Improving a minibinder against bacterial thioredoxin peroxidase

The target is a bacterial thioredoxin peroxidase: MSLVGKPAPAFTLEGYAQGEFTTASLEALRGKWVLLLFYPLDFTFVCPTEMLAFSADAPAFRERDCEIFGISVDSKYAHKAWVETPRENGGLGGRLDFPLLSDLPRHTARDYGVMLEDIGVALRGLFIIDPHGIVVHETTNLLAVGRSSQEALRTLKAFQYVAGHDDEVCPANWDEGQESVRTTPAGVASYLTGR

The starting minibinder is: SDIEFIRELVARDPEFSDYVTGALLYAFANGLGDDGDISFEEFKKMLGLDDEEEARRHYETFLRGLRIVREYRRRRRRR

Structure prediction before any mutation:
């Protein structure tokens, strides 16, 4: 069942961030954009590539008032071990620019509809939540294919744009700075004839 | 792999806590599990624990886990 257009399920989760254990609550994030990055397990093949890619782009998300959180079923202690392990040993190299949250009871993955019950881990679910706590975008990948942080950023920019422009929509392949479409028959006709 | 074995071990033995799991993952990912003693102070650092009493409760289970994973590695390397 899609969550798009619905309130994001609440959570309060322990995690690891910036050398310290921490706690994050979705309710405390009202007023900001939130990107949730569910992934199966620490110390695997695809997951570290995604964490590092989103970490490299984290400043761009932060600049747009979007907080990123990684979520897996691992404990906060496994998260600490993974972040602090050198890359040549399958770790994240000592630093990650956003928290990793522990969904050890698996309740949050179930609430977001990304739990693979038969193997006990989360699918690669990505959720963008607006400042009112509404899910505006979701993707879900099977385990073998990592997600694109750049596509997530492009999508965030598009939803932020339309949030500030009531009479406009972002057309296919829109990126920041490109022409939008006015929500009238004339606006659509104008956009289409320029293509 | 050692990581996959640790996960299987923890899944079937409820005596292994999240604390012990994190320490075992760190130790074997970083070569600390290969041989030698891992001190109580090193164990505390792996977990990021300040509470001595809580850390002590888990340390003996960690040492047991360490021995089990080392034994698995030795069996895997034998001809």
């Amino acid at each position: 069942m899609s969550l798009v257009g619905k309130p994001a399920p609440a959570f309060t989760l322990e995690g690891y961030a910036q050398g310290e254990f921490t706690t994050a609550s979705l309710e405390a994030l009202r007023g900001k954009w939130v990107l949730l990055l569910f992934y199966p397990l620490d110390f695997t093949f695809v997951c570290p590539t995604e964490m590092l890619a989103f970490s490299a782009d984290a400043p761009a998300f932060r600049e747009r008032d979007c907080e990123i959180f990684g979520i897996s079923v691992d404990s906060k202690y496994a998260h600490k071990a993974w972040v602090e392990t050198p890359r040549e040993n399958g770790g994240l190299g000592g630093r990650l620019d956003f928290p990793l949250l522990s969904d050890l009871p698996r309740h949050t993955a179930r609430d977001y509809g990304v739990m693979l019950e038969d193997i006990g881990v989360a699918l690669r679910g990505l959720f963008i939540i607006d400042p009112h706590g509404i899910v505006v975008h979701e993707t879900t990948n099977l385990l073998a294919v990592g997600r694109s942080s750049q596509e997530a950023l492009r999508t965030l920019k598009a939803f932020q744009y339309v949030a500030g422009h009531d009479d406009e929509v972002c057309p296919a392949n829109w990126d920041e700075g490109q022409e939008s479409v006015r929500t009238t028959p004339a606006g659509v006709a104008s956009y289409l004839t320029g293509r | 792999s050692d990581i996959e074995f640790i996960r299987e071990l923890v899944a079937r033995d409820p005596e292994f806590s999240d604390y012990v799991t994190g320490a075992l993952l760190y130790a074997f990912a970083n070569g600390l599990g290969d041989d030698g003693d891992i001190s109580f102070e090193e164990f505390k650092k792996m977990l990021g624990l300040d509470d001595e009493e809580e850390a002590r409760r888990h340390y003996e289970t960690f040492l047991r886990g360490l021995r089990i994973v080392r034994e698995y590695r030795r069996r895997r390397r034998r001809r």

All structures here are computed rather than measured, so read every effect on binding as a prediction.

Q: If we make p.Asp18Glu, p.Asp35Gln and p.Met46Ile in the starting binder, our first reference, do we lose affinity?

A: No, predicted affinity is about the same. Binder Glu18 keeps the negative charge on a longer side chain and rests against target Ser75 and Tyr77, as Asp18 does. Binder position 35 sits in a loop without lasting target contact, and either residue at 46 only grazes target Lys80. The reference stays.

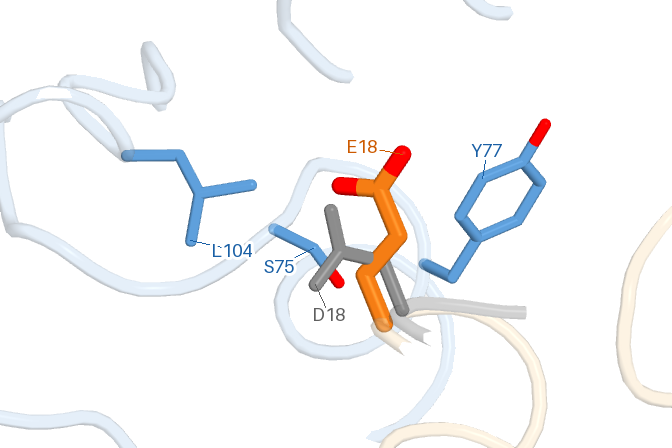
The change p.Asp18Glu beside target Ser75, Tyr77 and Leu104, with the old side chain gray, the new one orange and target residues blue. Each close-up shows one of several predicted models, with close polar atoms joined by dashes; only those that persist from model to model count as bonds in the text.

Q: What's the likely effect of p.Gly22Ile, p.Leu25Trp and p.Tyr26His?

A: Likely a large loss in binding. In the reference's second helix, Gly22 brushes target Tyr77, Ala78 and Ala81, while Leu25 lies against target Ala78 and Tyr26 against target Ala81. The variant cannot be placed reliably on the target. Added bulk may hold the helix away from these small alanines, though no single change can be blamed.

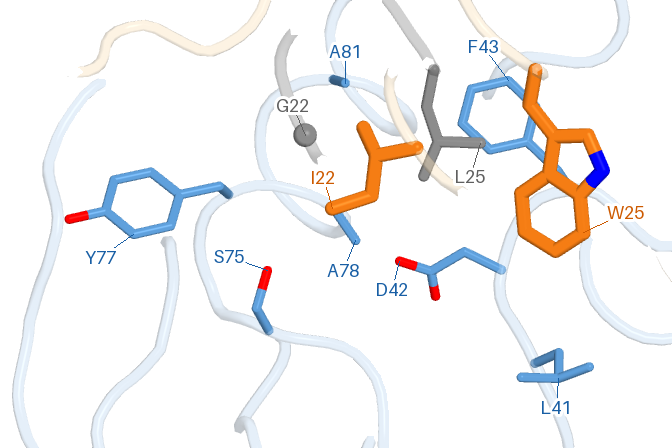
The changes p.Leu25Trp and p.Gly22Ile near target Phe43, Tyr77, Ala78 and Ala81.

Q: Tell me whether p.Phe16Val affects how the binder binds the target.

A: It seems to: predicted binding weakens, and the bound arrangement becomes uncertain. Binder Phe16 is a loop residue with no persistent target contact, so contacts do not explain the loss. Its ring may support the binder's own fold, and the reference keeps it.

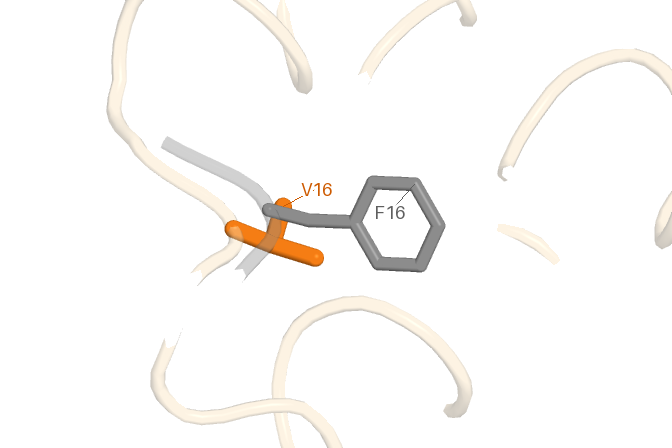
The change p.Phe16Val, with no target residue near enough to draw.

Q: Is p.Ala29Asp something I'd regret ordering, binding-wise?

A: Probably; predicted binding gets much worse, and no convincing complex emerges. Binder Ala29, in the second helix, nestles against target Phe43, and its backbone hydrogen-bonds to target Asn89. A carboxylate is costly to remove from water and probably suits that aromatic neighbor poorly. Ala29 stays.

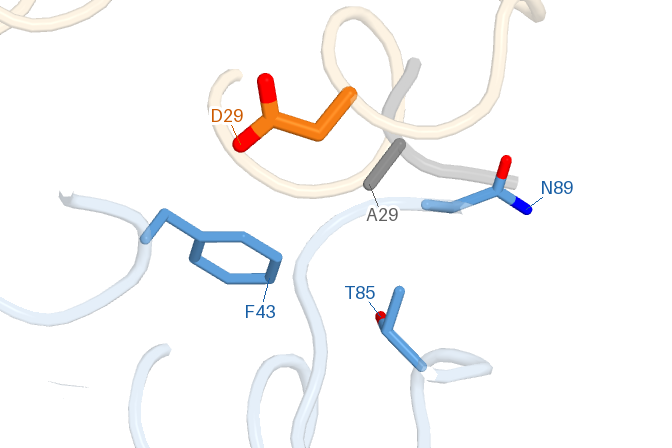
The change p.Ala29Asp near target Phe43, Thr85 and Asn89.

Q: If we make p.Asp18Glu, p.Tyr19Ile and p.Leu47Val, do we lose affinity?

A: No, we are predicted to gain a great deal. Binder Glu18 still meets target Ser75 and Tyr77, and Ile19 takes over from tyrosine against Tyr77. In the binder's third helix, Val47 gives up leucine's packing against target Tyr77 and only skims Phe21, Tyr77 and Lys80. Smaller hydrophobic side chains may let the target's ring settle better, but this trial does not separate the changes. All three enter the new reference.

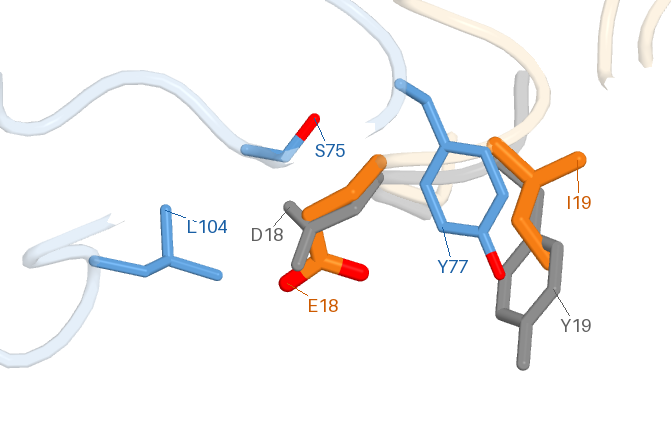
The changes p.Asp18Glu and p.Tyr19Ile beside target Ser75, Tyr77 and Leu104.

Q: What's the likely effect of p.Glu18Asp, p.Ile19Tyr, p.Leu25Met and p.His58Glu?

A: Likely a large loss in binding. Binder Asp18 keeps the same partners, Tyr19 adds a hydrogen bond to target Tyr77, and Met25 reaches target Phe43 as well as Ala78. Binder position 58 remains off the interface, while Asn30 stops packing against target Thr85. New contacts evidently do not guarantee improvement. Undoing two of the previous changes is a plausible cause, though the other two may contribute. The reference stands.

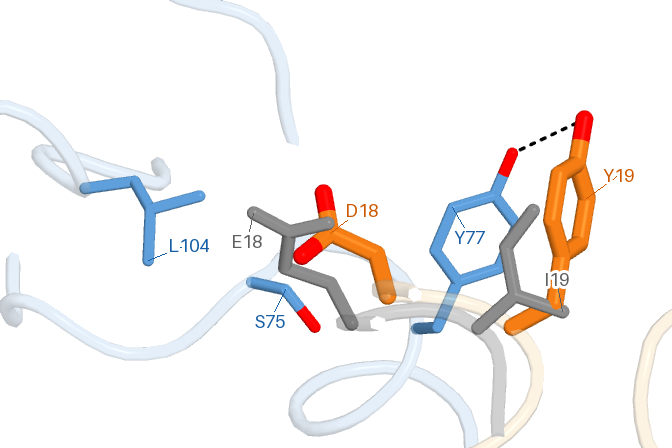
The changes p.Glu18Asp and p.Ile19Tyr beside target Ser75, Tyr77 and Leu104.

Q: Tell me whether p.Glu18Phe, p.Ala29Tyr and p.Lys45Ser affect binding.

A: They seem to: predicted binding weakens sharply, leaving no dependable bound structure. In the reference, Glu18 lies against target Ser75 and Tyr77, Ala29 meets target Phe43, and Lys45 hydrogen-bonds through its backbone to target Lys80. Serine could in principle keep a backbone bond, so the two bulky rings are the likelier suspects. None is kept.

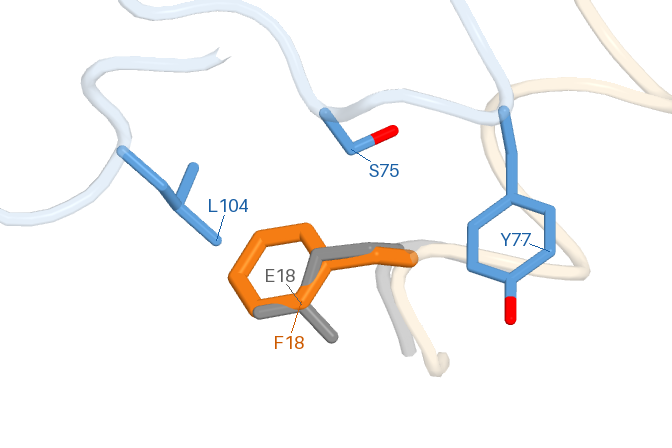
The change p.Glu18Phe beside target Ser75, Tyr77 and Leu104.

Q: Would I regret ordering p.Ile19Arg, p.Leu25Ile and p.Asn30Ile, binding-wise?

A: Probably; predicted binding gets much worse, with no trustworthy placement on the target. Binder Arg19 brings a charge where isoleucine meets target Tyr77, and Ile30 cannot supply asparagine's side-chain hydrogen bond to target Thr85. Either could hurt. The effect of branching closer to the backbone at binder position 25 cannot be separated from theirs, and the reference is unchanged.

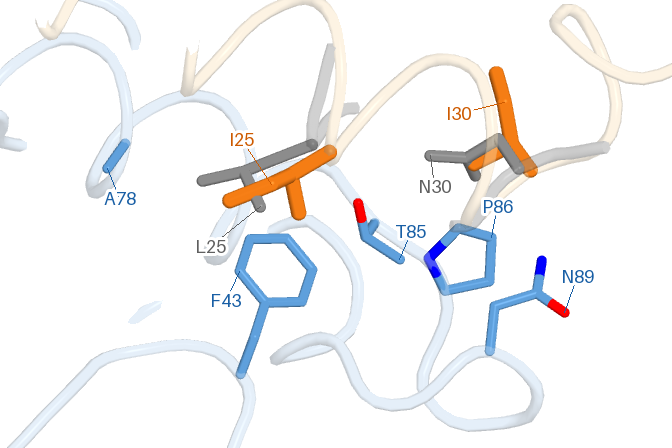
The changes p.Asn30Ile and p.Leu25Ile, overlaid on the reference pose, near target Phe43, Ala78, Thr85 and Asn89.

Q: If we make p.Arg7Val, p.Glu18Gly, p.Ile19Pro and p.Ala29Lys, do we lose affinity?

A: Yes, predicted affinity falls steeply, and the binder finds no clear position. Arg7, in the reference's first helix, rests on target Leu41, hydrogen-bonds to the backbone of Asp42 and forms a salt bridge with Asp74. Valine can make neither polar interaction. Glycine and proline tend to destabilize helices, and binder Lys29 puts a long, charged chain by target Phe43. Any of these might explain the loss, and all are dropped.

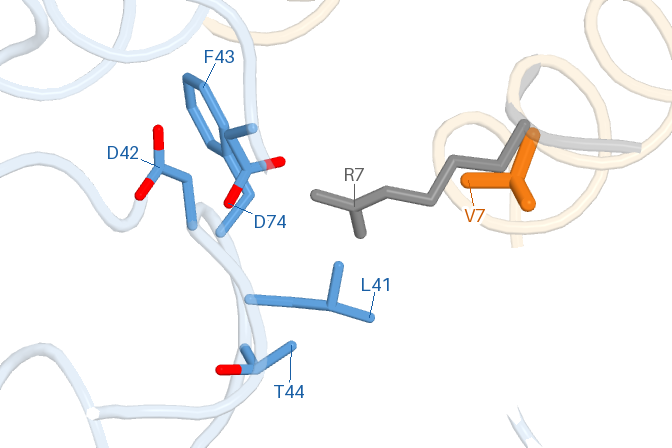
The change p.Arg7Val, overlaid on the reference pose, near target Leu41, Asp42, Phe43 and Asp74.

Q: What's the likely effect of p.Glu18Ile alone?

A: Likely a large loss in binding, with no well-defined complex. Both glutamate and aspartate at binder position 18 sit against target Ser75 and Tyr77. The spot may prefer a polar, acidic group near those hydroxyls, or may lack room for isoleucine's branch. Glu18 stays.

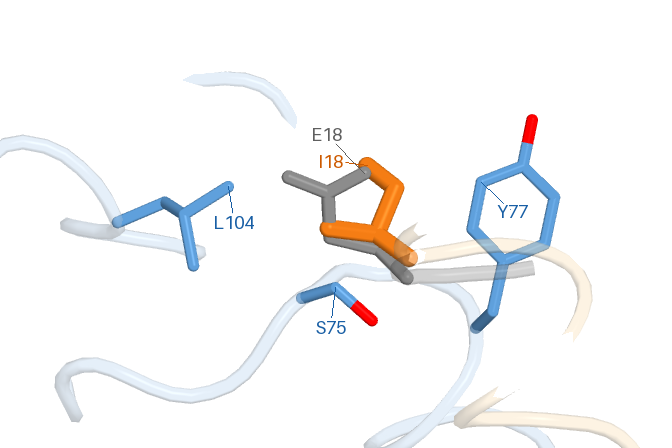
The change p.Glu18Ile beside target Ser75, Tyr77 and Leu104.

Q: Tell me whether p.Tyr26Trp, p.Asn30Ser and p.Gly48Glu affect binding.

A: They seem to: predicted binding is far weaker, and the new contacts cannot be read with confidence. In the reference, Tyr26 lies on target Ala81 and Glu84, Asn30 touches and hydrogen-bonds to target Thr85, and loop residue Gly48 brushes target Phe21 and Lys80. Tryptophan may be too large, serine too short, or glutamate ill-suited to the turn. The reference keeps all three original residues.

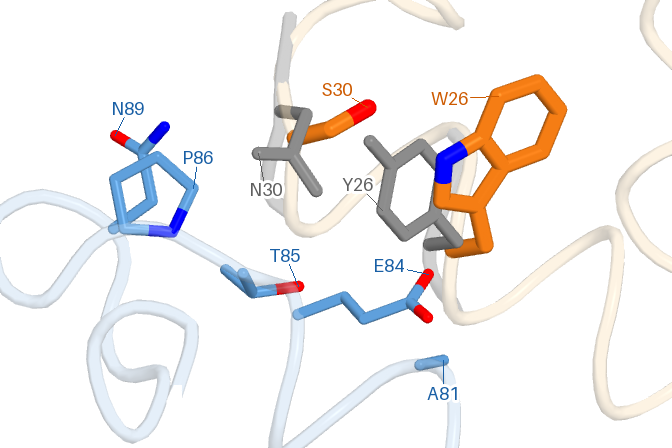
The changes p.Asn30Ser and p.Tyr26Trp near target Ala81, Glu84, Thr85 and Asn89.

Q: Is p.Leu49Val something I'd regret ordering, binding-wise?

A: Not really; predicted binding is essentially unchanged. Either side chain in this binder loop only grazes target Tyr77, so shortening it probably gives up little. With nothing gained, the reference keeps Leu49.

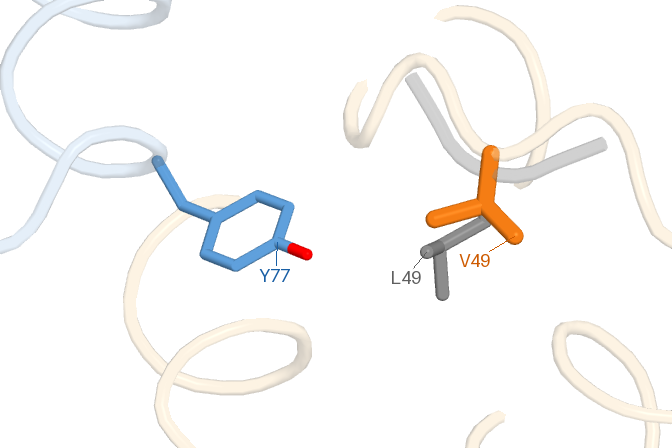
The change p.Leu49Val beside target Tyr77.

Q: If we make p.Ser17Asn, do we lose affinity?

A: No, we are predicted to gain it. Neither residue at binder position 17 holds a target contact, and binder Asn30 even loses its packing against target Thr85, so contacts do not account for the gain. Asparagine may favor a useful shape in the loop leading into the second helix. Asn17 joins the reference.

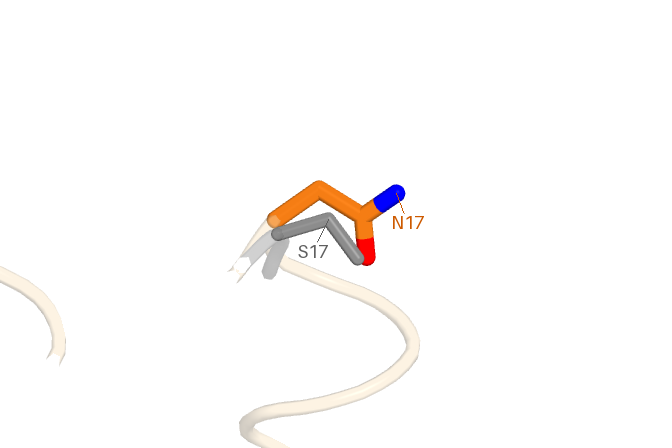
The change p.Ser17Asn, with no target residue near enough to draw.

Q: What's the likely effect of p.Lys45Arg, p.Met46Ile and p.His58Asn?

A: Likely a gain in binding. Binder positions 45 and 46, in the third helix, hydrogen-bond through their backbones to target Lys80 both before and after. Position 58, in the binder's fourth helix, stays out of contact. The gain has no visible cause at the interface, and p.Met46Ile also appears in the neutral first trial, so no single change earns the credit. All three are carried forward.

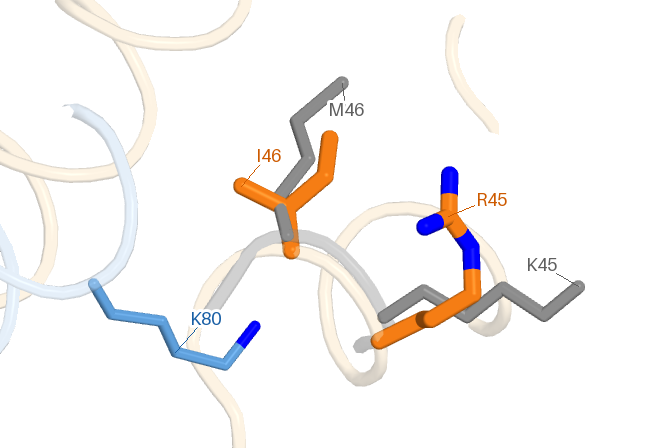
The changes p.Lys45Arg and p.Met46Ile beside target Lys80.

Q: Tell me whether p.Thr21Glu, p.Leu25Ile, p.Leu63Arg and p.Arg78Ser affect binding.

A: They seem to: predicted binding improves. Binder Glu21 just reaches target Ser75, where threonine makes no lasting contact. Binder Leu25 by now lies against target Phe43, and Ile25 preserves that hydrophobic pairing, which suggests it is not the main problem in its earlier trial. Binder positions 63 and 78, in the fourth helix, remain off the interface. The contributions cannot be separated, and all four changes are kept.

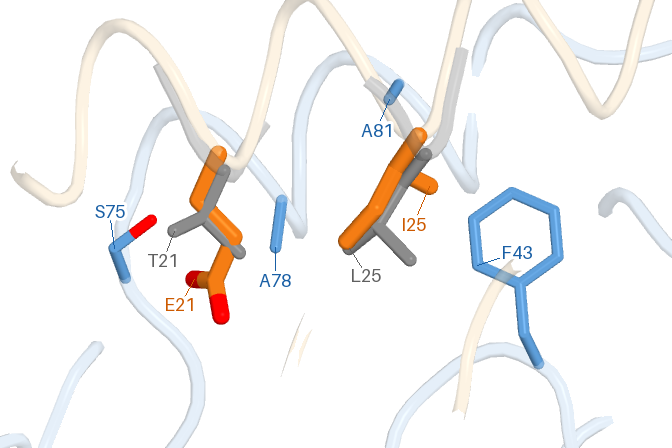
The changes p.Leu25Ile and p.Thr21Glu near target Phe43, Ser75, Ala78 and Ala81.

This last reference is the best design, with a confidently modeled interface and far better predicted binding than the start. It carries p.Ser17Asn, p.Asp18Glu, p.Tyr19Ile, p.Thr21Glu, p.Leu25Ile, p.Lys45Arg, p.Met46Ile, p.Leu47Val, p.His58Asn, p.Leu63Arg and p.Arg78Ser.

Its sequence is: SDIEFIRELVARDPEFNEIVEGALIYAFANGLGDDGDISFEEFKRIVGLDDEEEARRNYETFRRGLRIVREYRRRRRSR

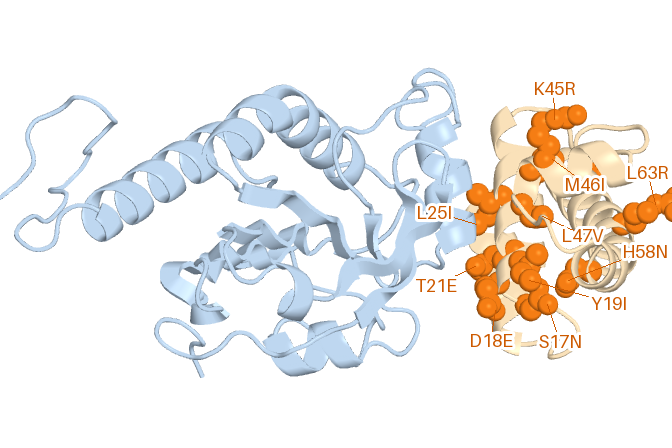
The final complex, with the target pale blue, the binder pale orange and side chains that differ from the start as orange spheres.

For this target, the predictions favor a binder whose second helix carries most of the interface. That means an acidic Glu18 against target Ser75 and Tyr77, a compact hydrophobic Ile19 against target Tyr77, and an aliphatic residue at 25 with a small Ala29 against target Phe43. Binder Gly22 leaves room for close approach, Tyr26 covers target Ala81, and polar Asn30 hydrogen-bonds to target Thr85. From the flanking helices, binder Ile3 meets target Phe43, Arg7 pairs with target Asp74, and the backbone at 45 and 46 engages target Lys80.

The clearest things to avoid in the binder, each predicted to hurt on its own, are isoleucine at 18, aspartate at 29 and valine at 16. Grouped changes argue less firmly against extra bulk or helix breakers along the second helix's binding face. Residues outside the interface deserve attention too, since the predictions favor Phe16 and Asn17 in the loop just before that helix.